Side-chain choices for an antibody Fv against a maize pentatricopeptide repeat protein

The target was a pentatricopeptide repeat-containing protein from Zea mays.

Target sequence: MISDAVLVLDRMPRQDTISWNSVISGCSSNGLNSEAIELFIRMWTQGQELDSVDSVTLLSVLPACAQSRYWFAGRVVHGYSVKTGLIGETSLANSLLDMYSNCSDW

Starting Fv, with heavy chain (HC) and light chain (LC) each numbered sequentially: VH: QVQLVQSGAEVKKPGASVKVSCKASGYTSTYYEDSWVRQAPGQGLEWMGVILGESVTIYAQKLQGRVTMTTDTSTSTAYMELRSLRSDDTAVYYCARSEGEPMDVWGQGTTVTVSS VL: DIQMTQSPSSLSASVGDRVTITCRASEDVDDHLSWYQQKPGKAPKLLIYAADNLYTGVPSRFSGSGSGTDFTLTISSLQPEDFATYYCQQDLYLTTFGQGTKLEIK

Modelled complex:
Amino acid sequence: MISDAVLVLDRMPRQDTISWNSVISGCSSNGLNSEAIELFIRMWTQGQELDSVDSVTLLSVLPACAQSRYWFAGRVVHGYSVKTGLIGETSLANSLLDMYSNCSDW
Amino acid sequence: QVQLVQSGAEVKKPGASVKVSCKASGYTSTYYEDSWVRQAPGQGLEWMGVILGESVTIYAQKLQGRVTMTTDTSTSTAYMELRSLRSDDTAVYYCARSEGEPMDVWGQGTTVTVSS
Amino acid sequence: DIQMTQSPSSLSASVGDRVTITCRASEDVDDHLSWYQQKPGKAPKLLIYAADNLYTGVPSRFSGSGSGTDFTLTISSLQPEDFATYYCQQDLYLTTFGQGTKLEIK
């Protein structure tokens, strides 16, 4: 549940990119897809947008986007990658391709 | 085939709030996203925001702080509440669902008139 | 945010004419571009998604093309029911609609 992940983040004395990425990755790898996406959106809207979200953030949330089939979330990650130039990283580009191949209704 | 049916027309005074409902009926995907789009008289379409499933929301920046989008899965109903209404909020408000393709199902629209 | 500009803002045409409407994005949106038709007093209807994919049930006289920043909607032979307002929409990074193109009977 997102509430458990939020409780962990709220209790940390300082929240940085590594902390956010760790919780997002933990949610994503445990099949908590909506929670991973909501944490990503929270990080993106509440933090320093371009400097806070990095390629590890995007790699951490993409499996959740693919499995949940929330098209808007996947497109936000894709667009952010293009706008910041992070799409040039091979691992991120491959993860985006994997996301789209798992979303048969794209 | 899903159908979206919206609540009826509203007339409000400046400073009030409005909450428009959008009830889904018929067969629908487990995974869907509901956007809200408004159209002022004689104007184009303006995206207001999206709710992903039940809890994750993204709002248009100009509406941040004035809008809340929610869902009630027990009744298959989405809601959009717009607060601190102004005369330039007069518009037809649409819900639009994405079930694979972007905004492929639309509600019939709800006219909200804000006048003193 | 990504601005979407349609051209022309209005045009007049006769039944049987070939019509093209263009849409330009202020930033690269890849193929994340949709076209909608709206008749007075009615909700919009999806025509084209992902730049060139015809939505189910839409007549084959409608087609889309383009990628990146420049997109075109084509109606190969106008029918009486095609007189409407047409909107493009990008959904790569959030969502933005073009201002609309009103197609009127000549």

All structures and binding changes were predicted computationally, and none was confirmed by measurement.

The first candidate put threonine in place of HC Tyr32, which grazed target Tyr70 and Trp71, and phenylalanine in place of LC His32, which rested on target Arg75. It was predicted to perform better than the starting design and became the baseline, the design on which further edits were made. LC Phe32 lay against target Arg75 and His78, while HC Thr32 only brushed target Tyr70. The less polar ring may have covered that patch better, although neither edit was tested alone.

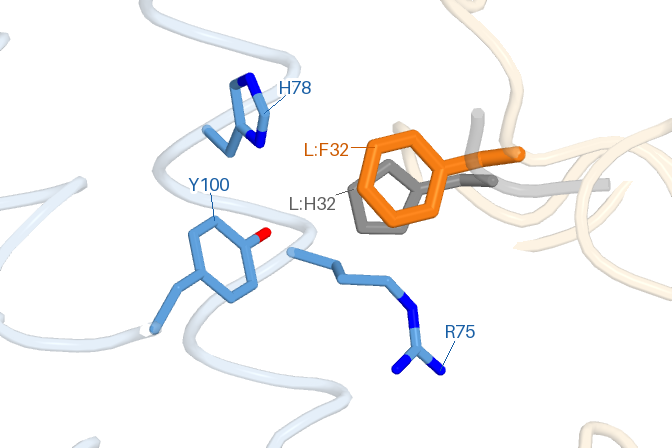
Phenylalanine (orange) in place of LC His32 (gray), with target Arg75, His78 and Tyr100 (blue). Here and below, any dashes link polar atoms that lie close in one sampled model; the description keeps to bonds found in a majority of the models.

The second candidate put histidine in place of HC Tyr31, which touched target Ser68 and Arg69, and tyrosine in place of LC Leu92, which touched target His78 and Gly79. The pair was a predicted loss for binding and was dropped. HC His31 hydrogen-bonded to the backbone of target Ser68 and met Tyr70, while LC Tyr92 lay on target Gly79 and Val82. These new contacts perhaps failed to repay those given up at target Arg69 and His78.

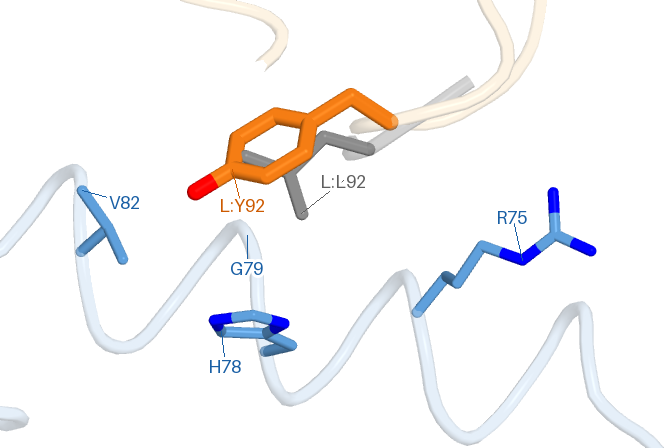
Tyrosine in place of LC Leu92, with target Arg75, His78, Gly79 and Val82.

The third candidate put asparagine in place of LC Asp91 and tryptophan in place of LC Tyr93. The aspartate held target Arg75 through a salt bridge and a backbone hydrogen bond. The tyrosine hydrogen-bonded to target Trp44 and packed against it, Gly79, Tyr80 and Lys83. As modelled, this variant engaged the target less strongly than the baseline, which stayed. LC Asn91 touched target Trp71 instead of Arg75, and LC Trp93 kept the packing without the hydrogen bond. The missing polar links were the likely cost.

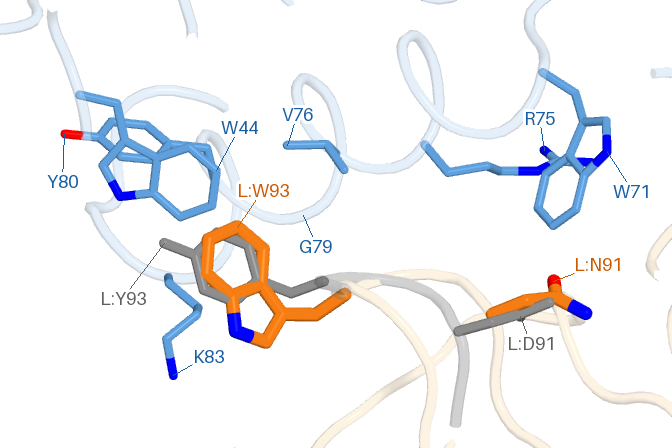
Tryptophan in place of LC Tyr93 and asparagine in place of LC Asp91, with target Trp44, Trp71, Arg75 and Tyr80.

The fourth candidate put tryptophan in place of HC Ile58, which sat against target Ile41 and Phe72, and glutamate in place of LC Asp91, the partner of target Arg75. With these edits, predicted affinity fell, and neither was kept. HC Trp58 spread across target Ile37, Ile41, Trp44, Phe72, Ala73 and Val76, and LC Glu91 preserved both links to the arginine. The contacts did not readily explain the decline, a reminder that touching more need not mean fitting better.

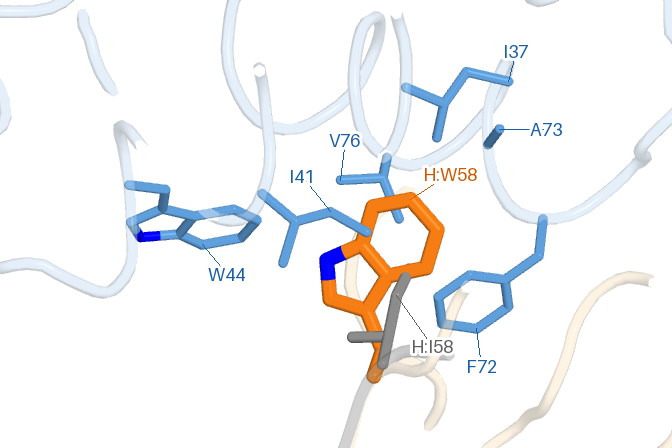
Tryptophan in place of HC Ile58, with target Ile37, Ile41, Trp44 and Phe72.

The fifth candidate put tryptophan in place of HC Leu52, which leaned on target Tyr70, and histidine in place of LC Tyr93, which spanned target Trp44, Gly79, Tyr80 and Lys83. It was predicted to perform far worse than the baseline and was discarded. No reliable bound structure emerged, so crowding by the tryptophan and poorer coverage by the histidine remained conjectures.

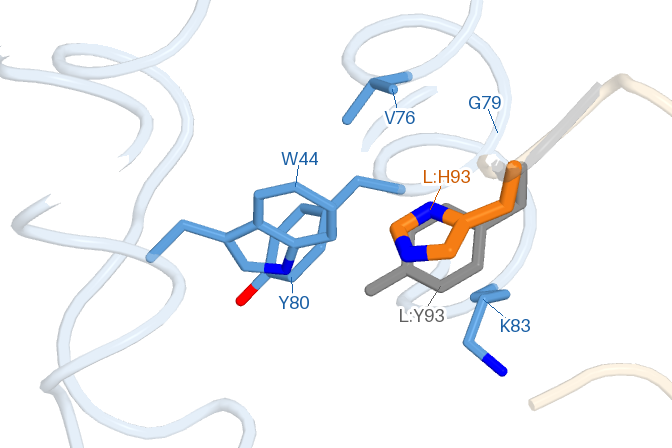
Histidine in place of LC Tyr93, overlaid on the baseline pose, with target Trp44, Tyr80 and Lys83.

The sixth candidate put aspartate in place of HC Tyr31, beside target Ser68 and Arg69, and threonine in place of LC Tyr93, the hydrogen-bond partner of target Trp44. This was a large predicted loss for binding, and the baseline stood. HC Asp31 only skimmed target Ser68 and Tyr70, and LC Thr93 reached target Trp44 alone, without a hydrogen bond. Both short side chains probably left bare some surface that the rings had covered.

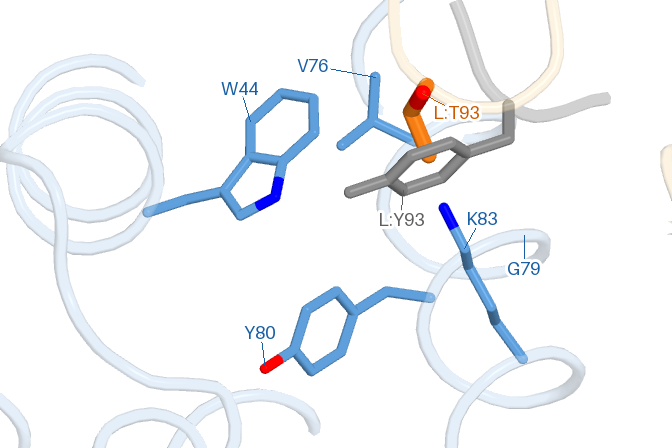
Threonine in place of LC Tyr93, with target Trp44, Gly79, Tyr80 and Lys83.

The seventh candidate put glutamate in place of LC Asp91, paired with target Arg75, and serine in place of LC Leu92, which covered target His78 and Gly79. It was computed to engage the target less strongly than the baseline and was set aside. LC Glu91 kept the salt bridge but not the backbone hydrogen bond, and LC Ser92 hardly reached the target. Either loss could have outweighed a new hydrogen bond from LC Asp30 to target His78.

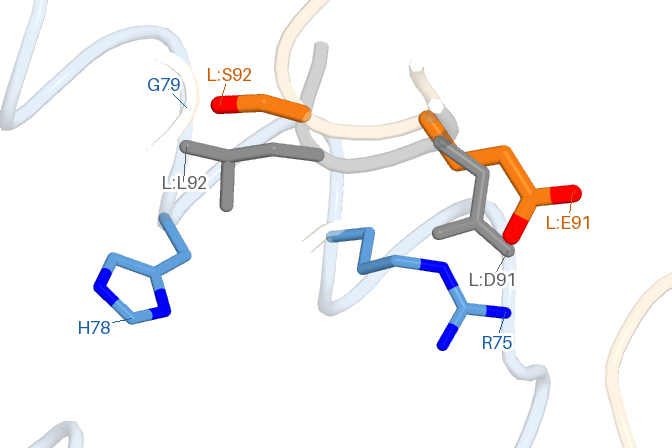
Serine in place of LC Leu92 and glutamate in place of LC Asp91, with target Arg75, His78 and Gly79.

The eighth candidate put threonine in place of HC Ile58, on target Ile41 and Phe72, and glycine in place of LC Leu94, on target Trp44 and Phe72. Once these went in, predicted affinity fell steeply, and both were dropped. The Fv could not be placed with confidence. Stripping nonpolar bulk from two neighbours of target Phe72 plausibly undermined the hydrophobic part of the interface.

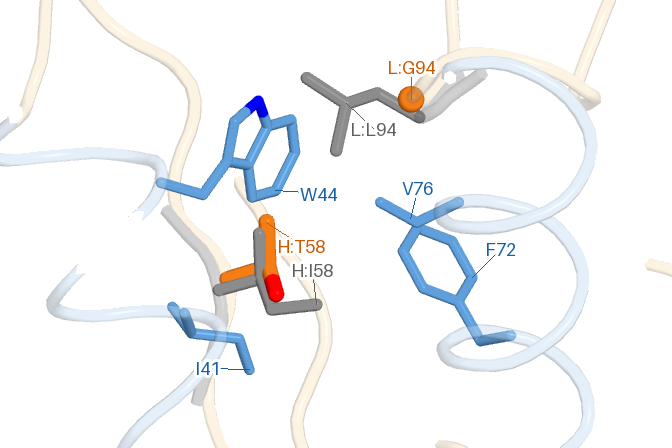
Threonine in place of HC Ile58 and glycine in place of LC Leu94, overlaid on the baseline pose, with target Ile41, Trp44 and Phe72.

The ninth candidate put glutamate in place of HC Gly53, which scarcely met target Tyr70. It was predicted to perform worse than the baseline and was not kept. HC Glu53 packed against that tyrosine, but HC Tyr31 left target Ser68, and HC Glu33 traded contacts with target Tyr70 and Trp71 for a salt bridge to Arg75. Glycine may have allowed a loop shape that glutamate disfavored, but the contacts alone did not settle the cause.

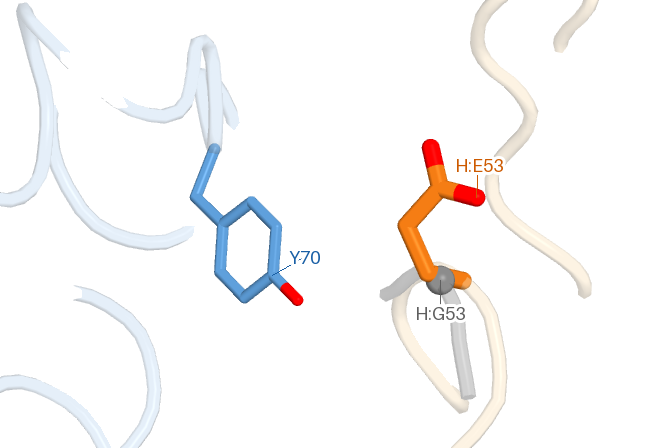
Glutamate in place of HC Gly53, with target Tyr70.

The tenth candidate put leucine in place of HC Val56, against target Ser34, Ile37 and Glu38, and aspartate in place of LC Leu92, against target His78 and Gly79. Its modelled engagement was far weaker than that of the baseline, which was retained. There was no trustworthy pose to inspect. A charge at a site suited to leucine was one possible cause, and crowding of the target helix by HC Leu56 was another.

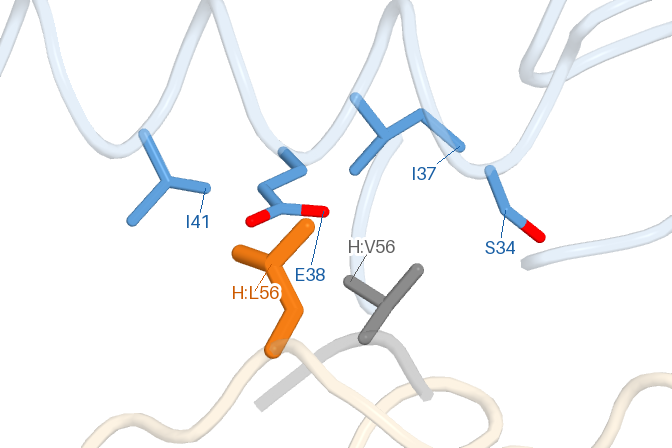
Leucine in place of HC Val56, with target Ser34, Ile37, Glu38 and Ile41.

The eleventh candidate put aspartate in place of HC Ser55, which brushed target Ser34 and Glu38, and isoleucine in place of HC Thr57, which brushed target Ile41. With this pair, predicted affinity rose, and both edits entered the baseline. HC Asp55 hydrogen-bonded to target Ser34 and Tyr70, while HC Ile57 stayed peripheral. A carboxylate readily accepts hydrogen bonds from hydroxyl groups, which offered a likely reason, though the two edits were not separated.

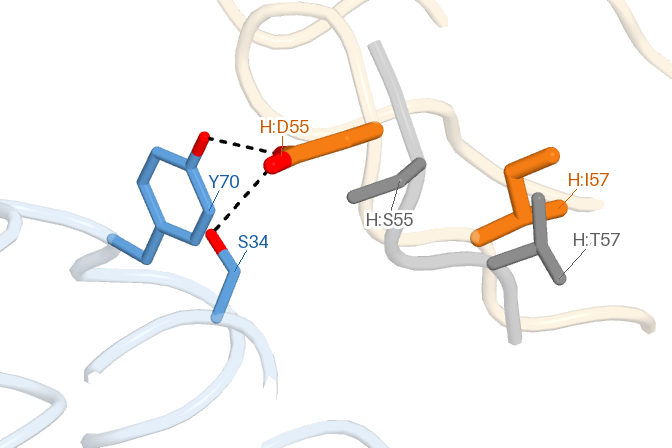
Aspartate in place of HC Ser55 and isoleucine in place of HC Thr57, with target Ser34 and Tyr70.

The twelfth candidate put proline in place of HC Tyr31, which by then both touched and hydrogen-bonded to target Arg69. The edit was a predicted gain for binding and was carried forward. HC Pro31 gave up the hydrogen bond but nestled against target Arg69 and Tyr70. Its compact ring may have fitted this target loop well while stiffening the antibody's own.

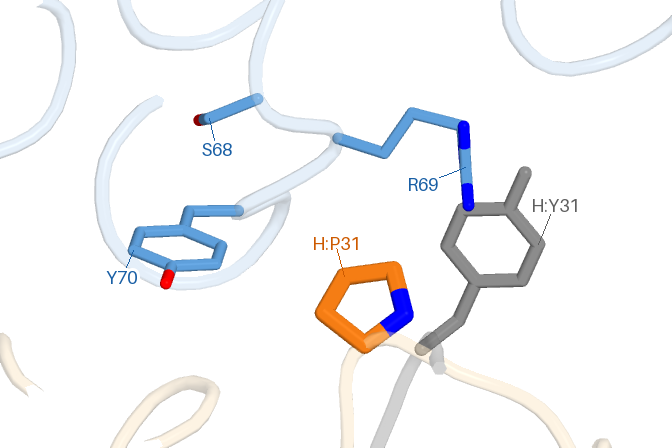
Proline in place of HC Tyr31, with target Ser68, Arg69 and Tyr70.

The thirteenth candidate put tyrosine in place of LC Asp91, still paired with target Arg75, and isoleucine in place of LC Thr95, which grazed target Phe72. It was modelled to engage the target about as strongly as the baseline, which stayed unchanged. LC Tyr91 lost the salt bridge but kept the backbone hydrogen bond and lay along the arginine, while LC Ile95 packed against target Phe72. The added packing may have offset the lost charge pair.

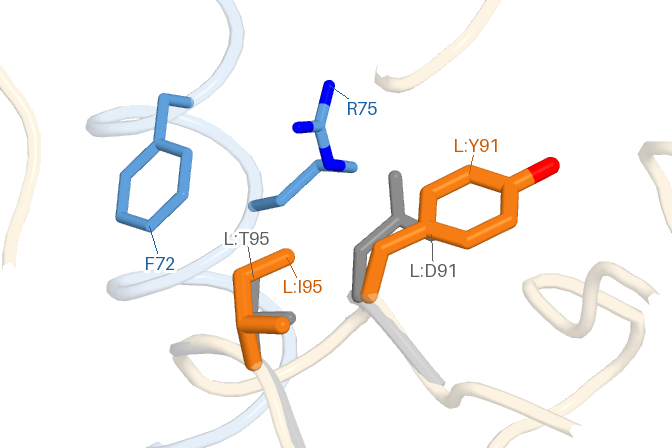
Tyrosine in place of LC Asp91 and isoleucine in place of LC Thr95, with target Phe72 and Arg75.

The fourteenth candidate put tryptophan in place of both HC Glu33 and LC Asp91. Each acid formed a salt bridge with target Arg75, and the glutamate also touched target Phe72. With both rings installed, expected affinity fell sharply, and the candidate was dropped. Its pose was too uncertain to read, but replacing both of the arginine's countercharges with bulky rings probably cost attraction and caused crowding.

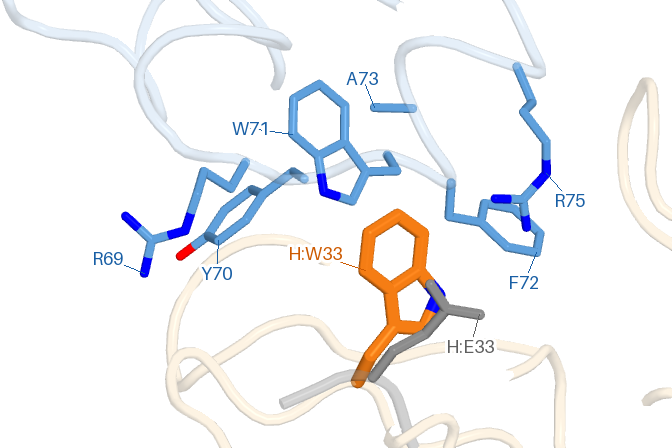
Tryptophan in place of HC Glu33, overlaid on the baseline pose, with target Tyr70, Trp71, Phe72 and Arg75.

The fifteenth candidate put valine in place of HC Ile58, on target Ile41 and Phe72, and aspartate in place of LC Leu92, on target His78 and Gly79. It was predicted to perform far worse than the baseline and was discarded. HC Val58 exchanged target Ile41 for Trp44, and LC Asp92 hydrogen-bonded to target His78 and the Gly79 backbone, while HC Asp55 lost its hydrogen bonds. The new bonds perhaps could not repay that loss and the cost of taking a carboxylate out of water.

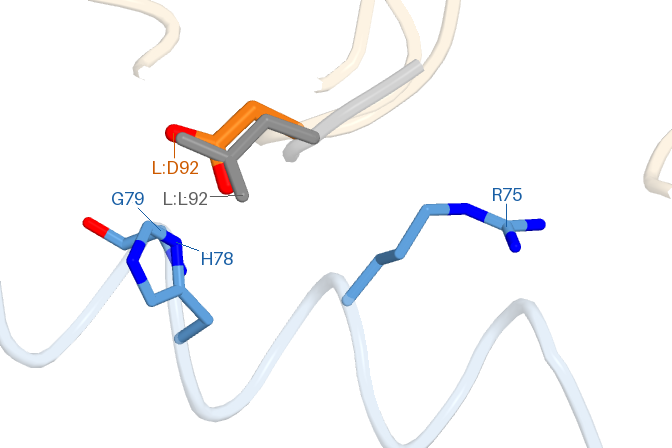
Aspartate in place of LC Leu92, with target Arg75, His78 and Gly79.

The sixteenth candidate put asparagine in place of LC Leu94, which rested on target Trp44. This single edit was a large predicted loss for binding and was not adopted. No dependable pose was found. Because the two residues are similar in size, the result suggested that the site needed nonpolar character.

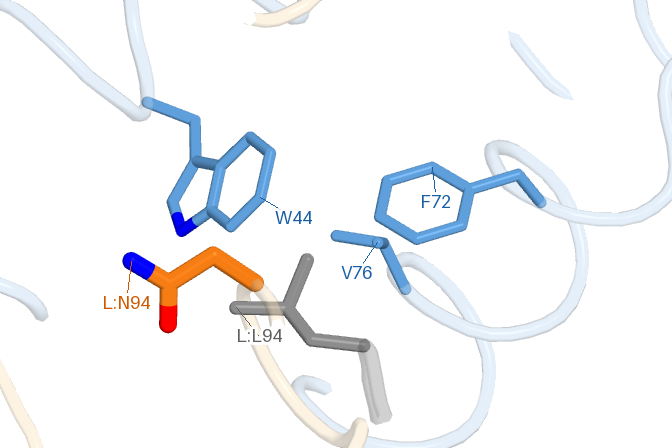
Asparagine in place of LC Leu94, with target Trp44, Phe72 and Val76.

The seventeenth candidate put tyrosine in place of HC Val56, then against target Ser34, Ile37 and Tyr70, and glutamine in place of LC Asp91, the partner of target Arg75. It was computed to engage the target far less strongly than the baseline and was dropped. Its placement was unresolved. The ring may have been too large, and glutamine could not form the salt bridge.

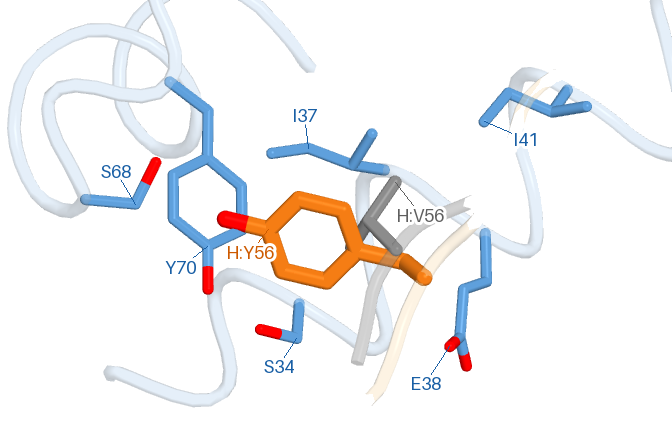
Tyrosine in place of HC Val56, overlaid on the baseline pose, with target Ser34, Ile37, Glu38 and Tyr70.

The best design overall was the twelfth candidate, which had a confidently modelled interface and was predicted to bind far better than the start. It carried HC Pro31, Thr32, Asp55 and Ile57, together with LC Phe32.

Final sequence: VH: QVQLVQSGAEVKKPGASVKVSCKASGYTSTPTEDSWVRQAPGQGLEWMGVILGEDVIIYAQKLQGRVTMTTDTSTSTAYMELRSLRSDDTAVYYCARSEGEPMDVWGQGTTVTVSS VL: DIQMTQSPSSLSASVGDRVTITCRASEDVDDFLSWYQQKPGKAPKLLIYAADNLYTGVPSRFSGSGSGTDFTLTISSLQPEDFATYYCQQDLYLTTFGQGTKLEIK

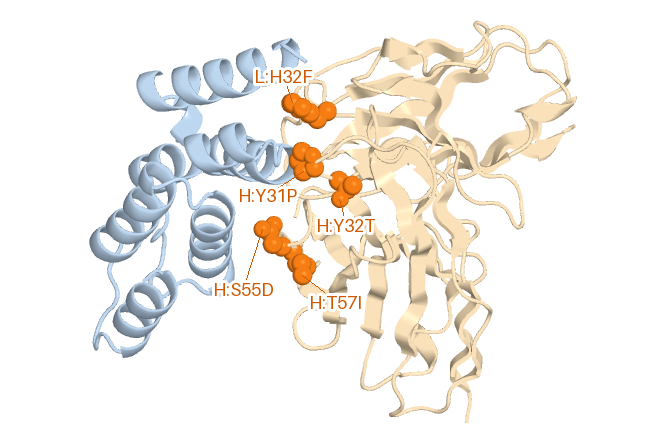
The final complex, with the target pale blue, the Fv pale orange and side chains that differ from the start as orange spheres.

The predictions favored a nonpolar centre, with HC Trp47, Val50, Leu52 and Ile58 around target Phe72, and LC Leu94 on target Trp44. Beside it they favored LC Leu92 over target His78 and Gly79, and LC Tyr93, which combined broad aromatic packing with a hydrogen bond to target Trp44. Acids met the basic residues: HC Glu33 and LC Asp91 at target Arg75, and LC Glu27 at target Lys83. LC Phe32 added a ring against target Arg75 and Tyr100. Around target Tyr70, the preferred arrangement had compact HC Pro31, Gly53 and Val56 and a hydrogen-bond acceptor, HC Asp55.

The clearest things to avoid, each tested alone, were asparagine in place of LC Leu94 and glutamate in place of HC Gly53. Less certainly, because the edits came in pairs, the predictions disfavored polar replacements for LC Leu92, smaller ones for LC Tyr93 or HC Ile58, and large rings at HC positions 33, 52, 56 and 58. They favored keeping LC Asp91, whose replacement broke even only when tyrosine arrived together with LC Ile95.